The target was a DUF4174 domain-containing protein from Anditalea andensis.

Target sequence: MNIWVNNILFLILFMQDSQSTLEDLKWKYRVVLYFQDNAVDHLVMTDSITKQIDERKIAYYAIGDSVSSNHNLMFSPAYIQHLKTKYKMGYKGTMYVLLGLDGGVKLKKEEPLDWTLIFNSIDSMPMRKSEMSKSSGSY

Starting minibinder, 72 residues: MSPVERVERALRRLLRGASRFKNPDDARRAILEIYERYQPGGFSRREDRRVNRLADRILAAVGSNPGAAAAQ

Predicted starting complex, target first:
Amino acid sequence: MNIWVNNILFLILFMQDSQSTLEDLKWKYRVVLYFQDNAVDHLVMTDSITKQIDERKIAYYAIGDSVSSNHNLMFSPAYIQHLKTKYKMGYKGTMYVLLGLDGGVKLKKEEPLDWTLIFNSIDSMPMRKSEMSKSSGSY
Amino acid sequence: MSPVERVERALRRLLRGASRFKNPDDARRAILEIYERYQPGGFSRREDRRVNRLADRILAAVGSNPGAAAAQ
Repeated sequence: MNIWVNNILFLILFMQDSQSTLEDLKWKYRVVLYFQDNAVDHLVMTDSITKQIDERKIAYYAIGDSVSSNHNLMFSPAYIQHLKTKYKMGYKGTMYVLLGLDGGVKLKKEEPLDWTLIFNSIDSMPMRKSEMSKSSGSY
Repeated sequence: MSPVERVERALRRLLRGASRFKNPDDARRAILEIYERYQPGGFSRREDRRVNRLADRILAAVGSNPGAAAAQ
């Protein structure tokens, strides 16, 4: 057994733990990744939309020339590029994906962001229906 | 026993019984219930990644069960 290989593996794992990734959101938040084609893809955030985002535990990331989010976990430029490679996969237009609590893709659309579709998609999920029944019973 | 060790023990028990889940959404619900028991934000990033790996293994095992459907 090479002791230097084990030490190198430990250092690699430790350095990976210092980088913020989508793993930090799994089982805590649903994630919306919105890949904007250009600056004209304006994201409209009313108080009603913001409330509905919060109720559904959604962390969103609008990724264009810059990155904005409702969540204080911010990703490095290198990780943002990784997300583009993984989810956008070379598509040149505006698109978005919804990731469930398990990190799996639940919705993918090559369209401008549609919050109504996202909320309806989440509300149809068995895990969301279970959450709503628990909340109504605890107030 | 620490909160993360309780989550790990519970997830390993779920993994041993993964064959009983015919619907992947039931497995997701069971996993979420275990996470919620041990408070949001209570684990370090390293601890989160450790327990998430167990959750991933459970979902992979359930997806291999005969009759499992692609639900969403």

The site on the target combined a nonpolar patch (Trp27, Leu101, Pro126 and Met127, with Asp102 alongside) and a polar, heavily charged stretch from Asp17 to Lys28. Binder helix 2 lay over the patch, while helix 3 followed the polar stretch and also reached Trp27. All structures and changes in binding described here were computed, and none was measured. Each trial was compared with the reference, the best design up to that point.

Trial 1, R29A/D48N, outperformed the starting design in silico and became the reference. On helix 2, Arg29 had only grazed target Pro126, Met127 and Ser130, and alanine made no consistent contact. On helix 3, Asp48's salt bridge to target Lys28 became a hydrogen bond from asparagine. The contacts did not explain the gain, and neither swap could be credited alone.

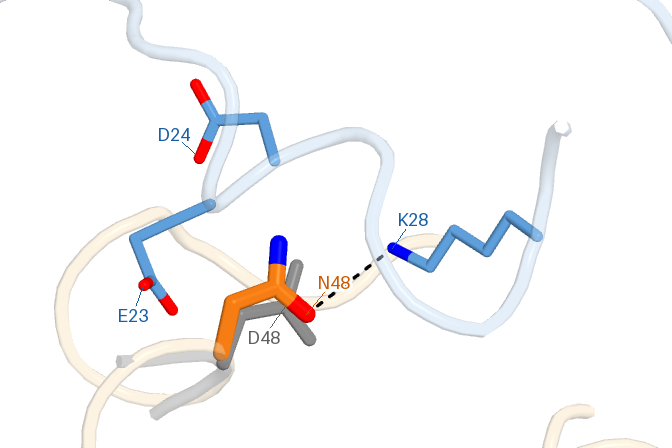
D48N beside target Glu23, Asp24 and Lys28, with the old side chain gray, the new one orange and target residues blue. Here and below, any dashes link polar atoms that lie close in one sampled model; the description keeps to bonds found in a majority of the models.

Trial 2, D25T, was predicted to be deleterious and was dropped. Aspartate and threonine both rested against target Pro126 from helix 2, so the contacts offered no clear cause.

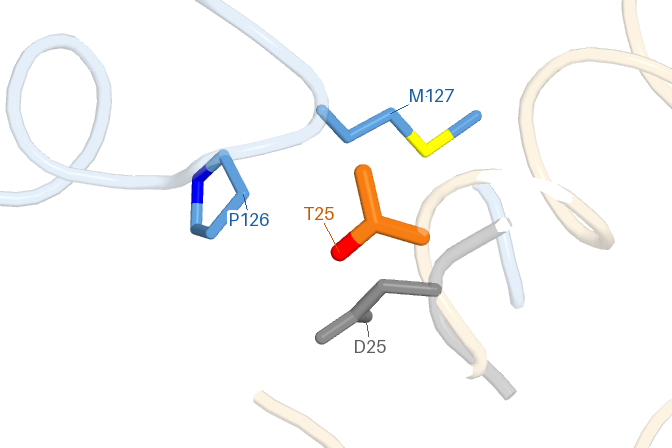
D25T beside target Pro126 and Met127.

With R28Y/I31V in trial 3, the modelled interface deteriorated sharply. Binder Arg28, on helix 2, had lain against target Trp27 and Met127 and formed a salt bridge with Asp102. Tyrosine kept the packing and hydrogen-bonded to the target backbone at Leu101 and Asp102, but had no charge to offer. The smaller Val31 still touched Trp27. Either swap could have contributed, and neither was kept.

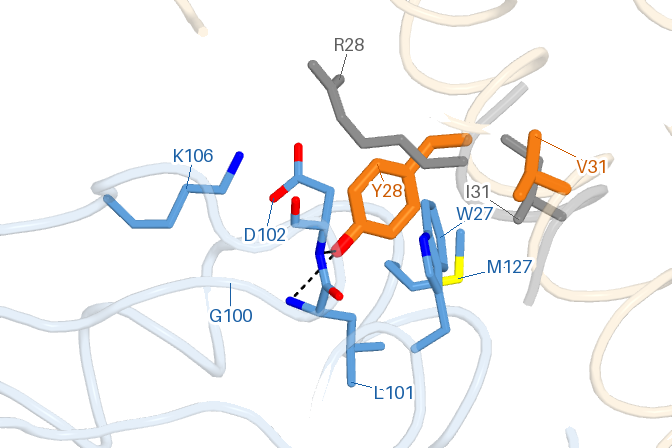
R28Y/I31V with target Trp27, Leu101, Asp102 and Met127.

Trial 4, N52D/A55R, underperformed badly in silico, and the variant could not be placed reliably on the target. On helix 3, Asn52 had hydrogen-bonded to the backbone and side chain of target Glu23, and Ala55 had sat against Trp27. Aspartate may have repelled the glutamate, or arginine may have crowded the tryptophan.

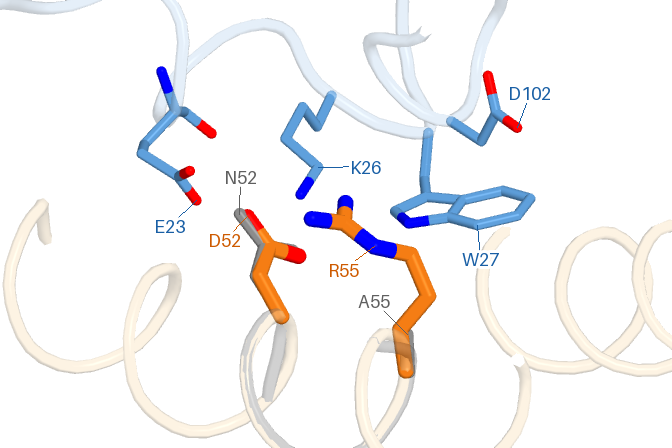
N52D/A55R laid onto the reference pose, with target Glu23, Lys26, Trp27 and Asp102.

Q72I, in trial 5, was predicted to be neutral and was not adopted. The binder's C-terminal loop residue brushed target Lys106 and Met125 as glutamine and Pro126 as isoleucine, apparently too lightly to matter.

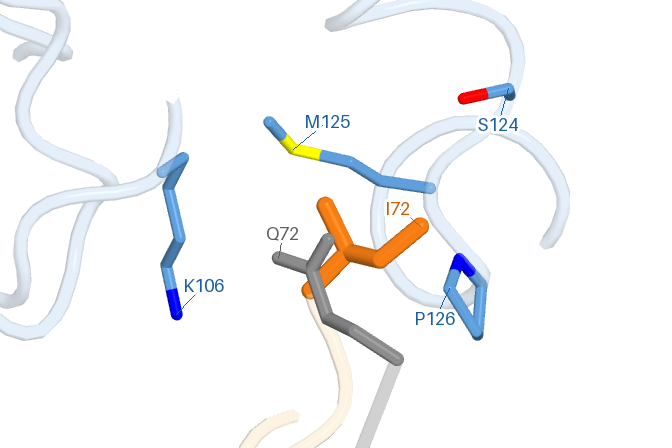
Q72I near target Lys106, Met125 and Pro126.

Trial 6 made L59Y, which was expected to be a much weaker binder. Leu59 on helix 3 had packed against target Trp27, whereas the tyrosine variant had no dependable bound arrangement. A larger, rigid ring with a polar tip may not have fitted there.

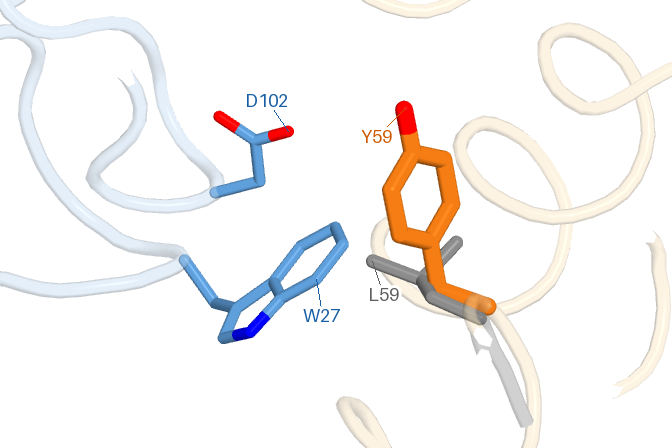
L59Y beside target Trp27 and Asp102.

In trial 7, R28L was predicted to be strongly deleterious. Leucine preserved the packing on target Trp27 and Met127 but could only touch Asp102, and a salt bridge gained between binder Glu33 and target Lys134 did not compensate. Together with the tyrosine variant, this suggested that arginine's charge pairing with Asp102 mattered, despite the like charge of target Lys106 nearby.

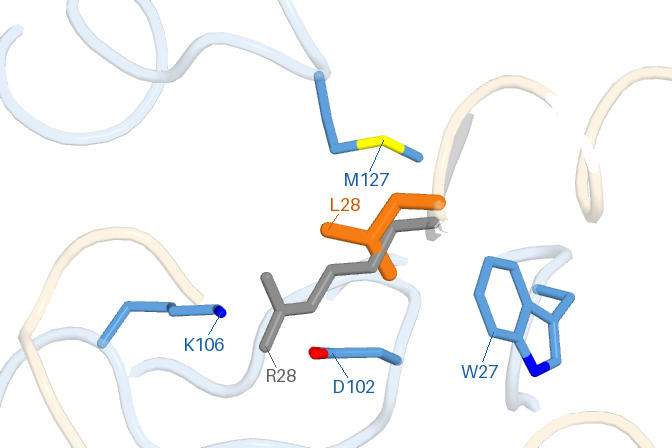
R28L with target Trp27, Asp102, Lys106 and Met127.

Trial 8, R49F, performed on a par with the reference in silico and was set aside. Arg49 on helix 3 gave up its salt bridge to target Asp17, and phenylalanine merely skimmed Glu23. That charge pair therefore seemed dispensable.

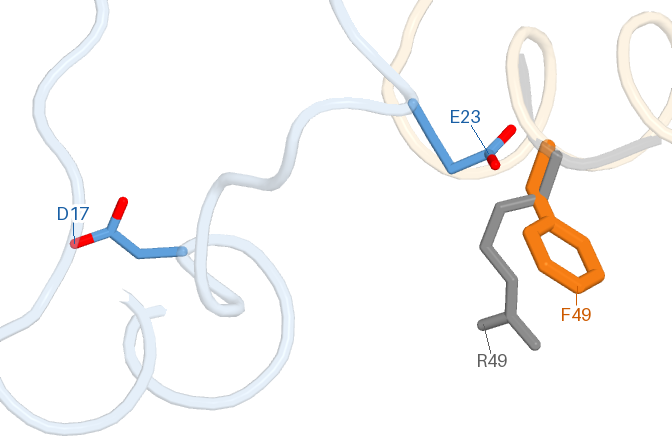
R49F near target Asp17 and Glu23.

After L32N/R45N in trial 9, the modelled interface deteriorated. Binder Leu32 had contacted target Trp27, Leu101, Met127 and Glu131, of which asparagine retained Trp27 and Met127. Binder Arg45 had hydrogen-bonded to the target backbone from Asp17 to Gln19, while Asn45 bonded only to Gln19. Binder Arg46 also lost its salt bridge to Asp17. Placing an amide on the nonpolar patch was a plausible cost, though it was not tested alone.

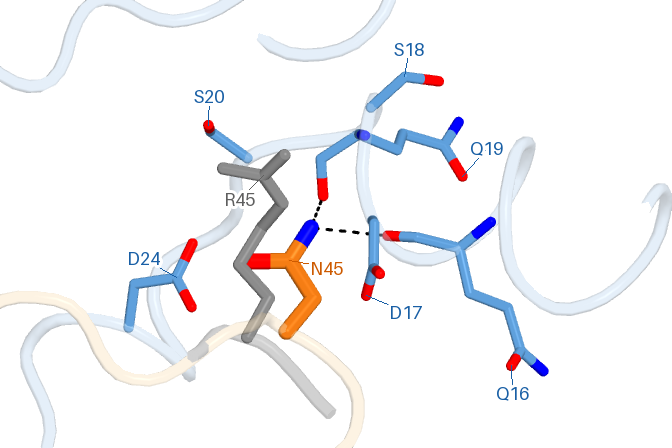
R45N with target Asp17, Ser18, Gln19 and Asp24.

Trial 10, E36R, was predicted to be neutral, so the reference stood. Reversing this helix 2 charge removed a salt bridge to target Lys57 and left faint contact with Lys134 and Ser138. Binder Arg45 also lost hydrogen bonds to the target backbone at Asp17 and Gln19, with no evident penalty.

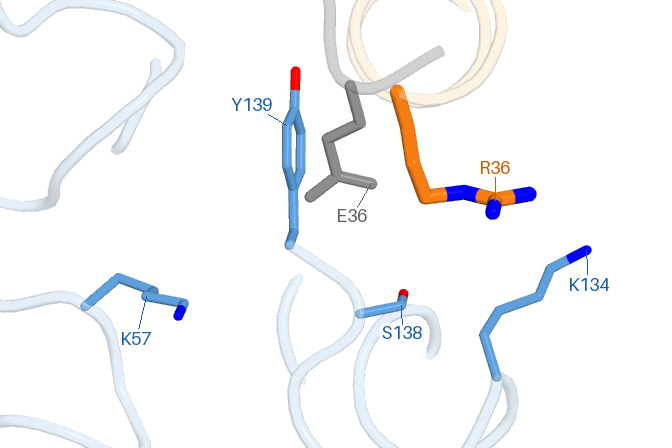
E36R with target Lys57, Lys134 and Ser138.

E33R, in trial 11, left the modelled interface about as good as before and was not retained. This helix 2 side chain went from grazing target Lys134 to grazing Ser130, consistent with a peripheral position. Binder Arg45 again lost its bond to the Asp17 backbone.

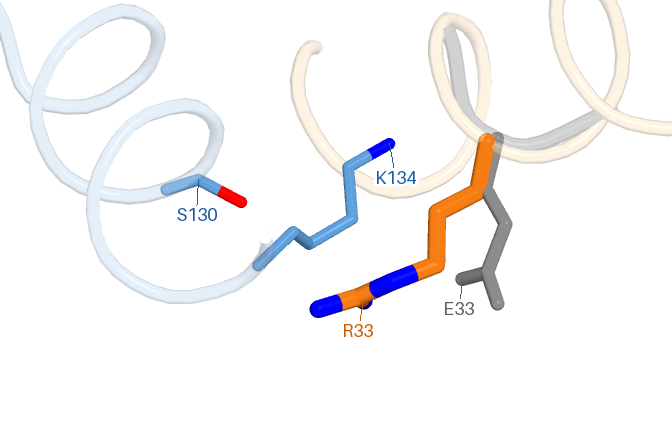
E33R near target Ser130 and Lys134.

Trial 12, I31S/R46V, underperformed by a wide margin in silico, and its placement on the target was uncertain. Binder Ile31 had packed against target Trp27, and binder Arg46 had paired with Asp17. A small, polar serine probably covered the tryptophan poorly, but its effect could not be separated from that of valine.

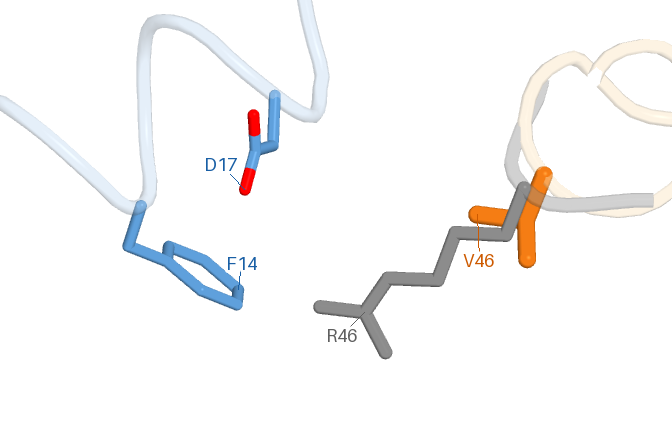
R46V beside target Phe14 and Asp17.

In trial 13, R45P was predicted to be beneficial, and it joined R29A/D48N in the reference. Proline gave up arginine's hydrogen bonds to the target backbone but still packed against Ser18, Gln19 and Asp24. Further along helix 3, Asn48 gained packing on target Asp24, and Arg49 gained packing on Asp17 and a hydrogen bond to its backbone. The compact, rigid proline may have helped this part of the helix settle against the polar stretch.

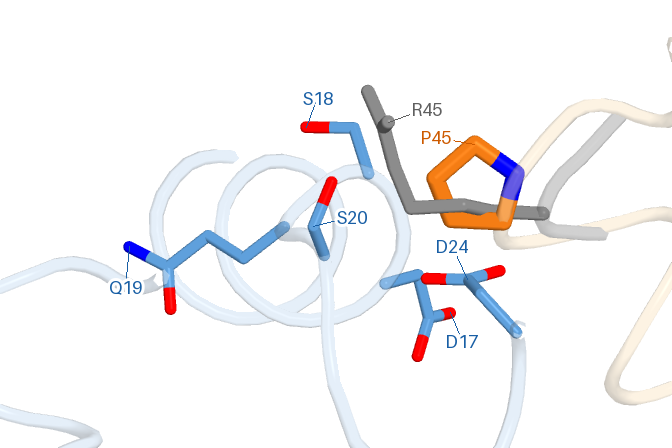
R45P with target Asp17, Ser18, Gln19 and Asp24.

Trial 14 introduced N48S, and the modelled interface deteriorated markedly. Binder Asn48 had hydrogen-bonded to both target Asp24 and Lys28, whereas serine hardly reached Glu23 and Asp24. Binder Leu32 also lost its packing on target Trp27, as did binder Pro45 on Gln19. Serine was probably too short to bridge the acid and the lysine.

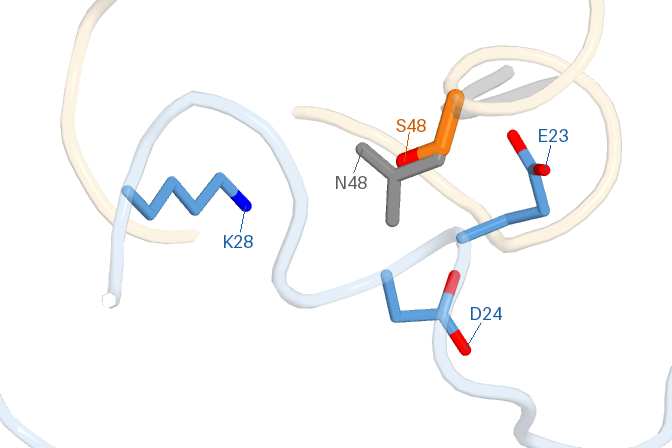
N48S beside target Glu23, Asp24 and Lys28.

A55Y, in trial 15, was expected to give a far weaker binder. Binder Ala55 had fitted against target Trp27, and with tyrosine no trustworthy complex emerged. This single swap suggested that the position had little spare room, in keeping with the earlier variant carrying arginine there.

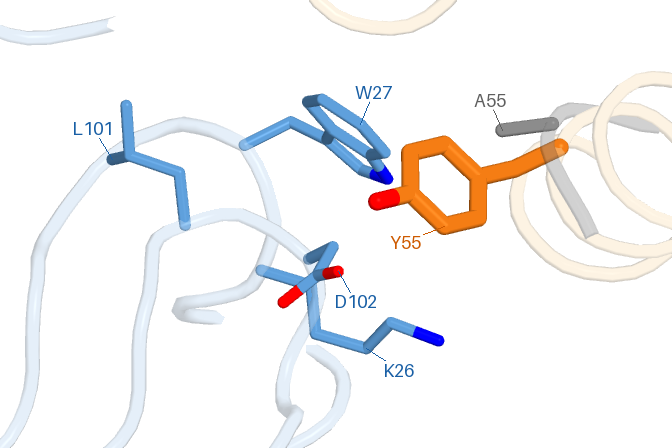
A55Y laid onto the reference pose, with target Lys26, Trp27, Leu101 and Asp102.

Trial 16, Y35F, roughly matched the reference in silico and was not carried forward. Either ring on helix 2 lay against target Trp27, so the hydroxyl appeared to add little.

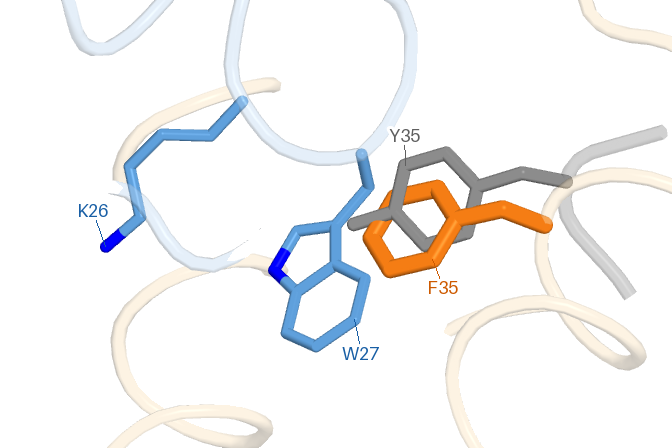
Y35F beside target Lys26 and Trp27.

In trial 17, E36L/N48Y was predicted to be highly deleterious. Binder Leu36 lacked the salt bridge to target Lys57, and Tyr48 leaned on target Lys28 without asparagine's hydrogen bonds. Along helix 3, Pro45 lost its packing on target Ser18 and Gln19, Arg49 lost its bond to the Asp17 backbone, and Asp56 came near the like-charged Glu23. Because E36R had been tolerated, the bulky tyrosine was the likelier cause, though this remained an inference.

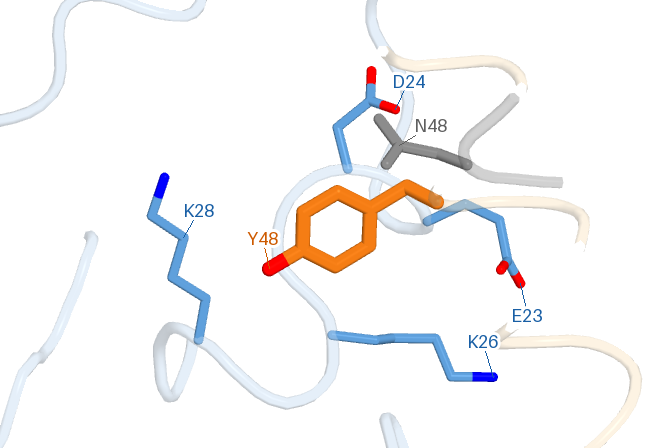
N48Y with target Glu23, Asp24, Lys26 and Lys28.

Trial 18, R49L/N52A, underperformed severely in silico and yielded no reliable binding geometry. Binder Arg49 had engaged target Asp17 and Glu23, while binder Asn52 had hydrogen-bonded to Glu23 and rested on Lys26. The neutral R49F result pointed toward the loss of Asn52, but that trial predated the contacts Arg49 gained with Pro45, so either swap could have mattered.

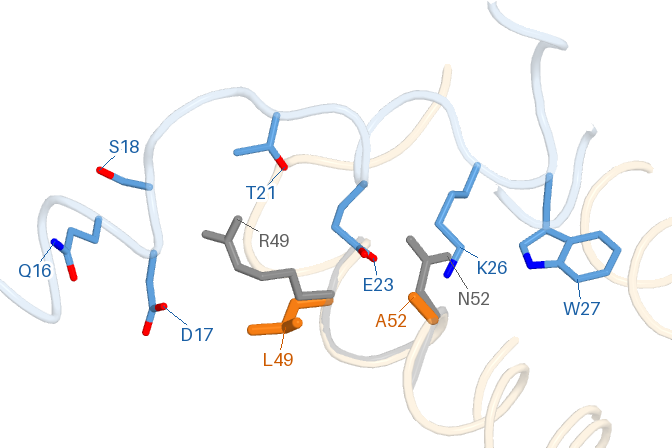
R49L/N52A laid onto the reference pose, with target Asp17, Glu23 and Lys26.

With I31A/R46A in trial 19, the modelled interface deteriorated greatly. Binder Ala31 still touched target Trp27, though with a much smaller side chain. Binder Arg46 had by then only skirted target Phe14, Asp17 and Ser18, and Ala46 made a backbone-to-backbone hydrogen bond with Asp17. Binder Asn52 lost its packing on Lys26. Thinner coverage of the tryptophan would fit all the variants at position 31, although that position was never changed alone.

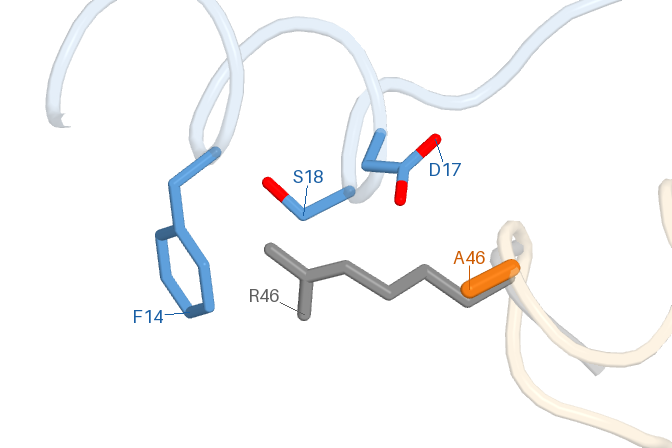
R46A near target Phe14, Asp17 and Ser18.

The best design overall was the reference set in trial 13, R29A/R45P/D48N, which was expected to be a far stronger binder than the starting design and had a confidently predicted interface.

Final sequence: MSPVERVERALRRLLRGASRFKNPDDARAAILEIYERYQPGGFSPRENRRVNRLADRILAAVGSNPGAAAAQ

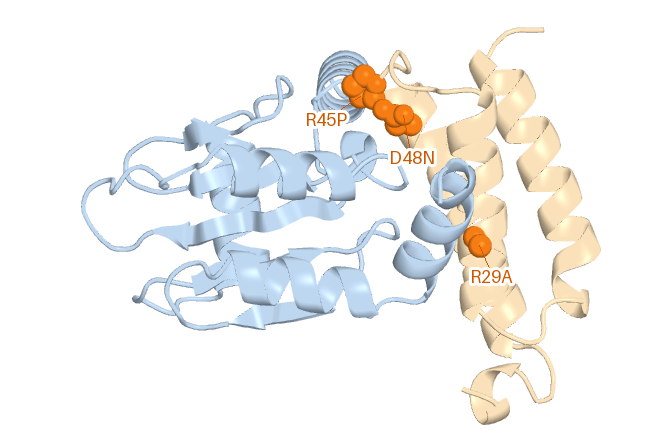
The final complex, with the target pale blue, the binder pale orange and the side chains changed by R29A/R45P/D48N as orange spheres.

Overall, the predictions favored a binder that surrounded target Trp27 with well-fitted nonpolar side chains: a small alanine at binder position 55, leucine at 59, tyrosine or phenylalanine at 35 and, on the evidence of paired swaps, Ile31 and Leu32. Beside these they favored binder Arg28, which both packed on the patch and paired with target Asp102. Along the polar stretch they favored binder Pro45, Asn48 bridging target Asp24 and Lys28, and probably Asn52 bonding to target Glu23. Binder positions 33, 36 and 72 tolerated the single swaps tried, as did 49 before proline was introduced. The changes to avoid, as modelled, were added bulk at 55 or 59, loss of the positive charge at 28, a much shorter or larger side chain at 48, threonine at 25 and, less certainly, smaller or polar residues at 31 and 32.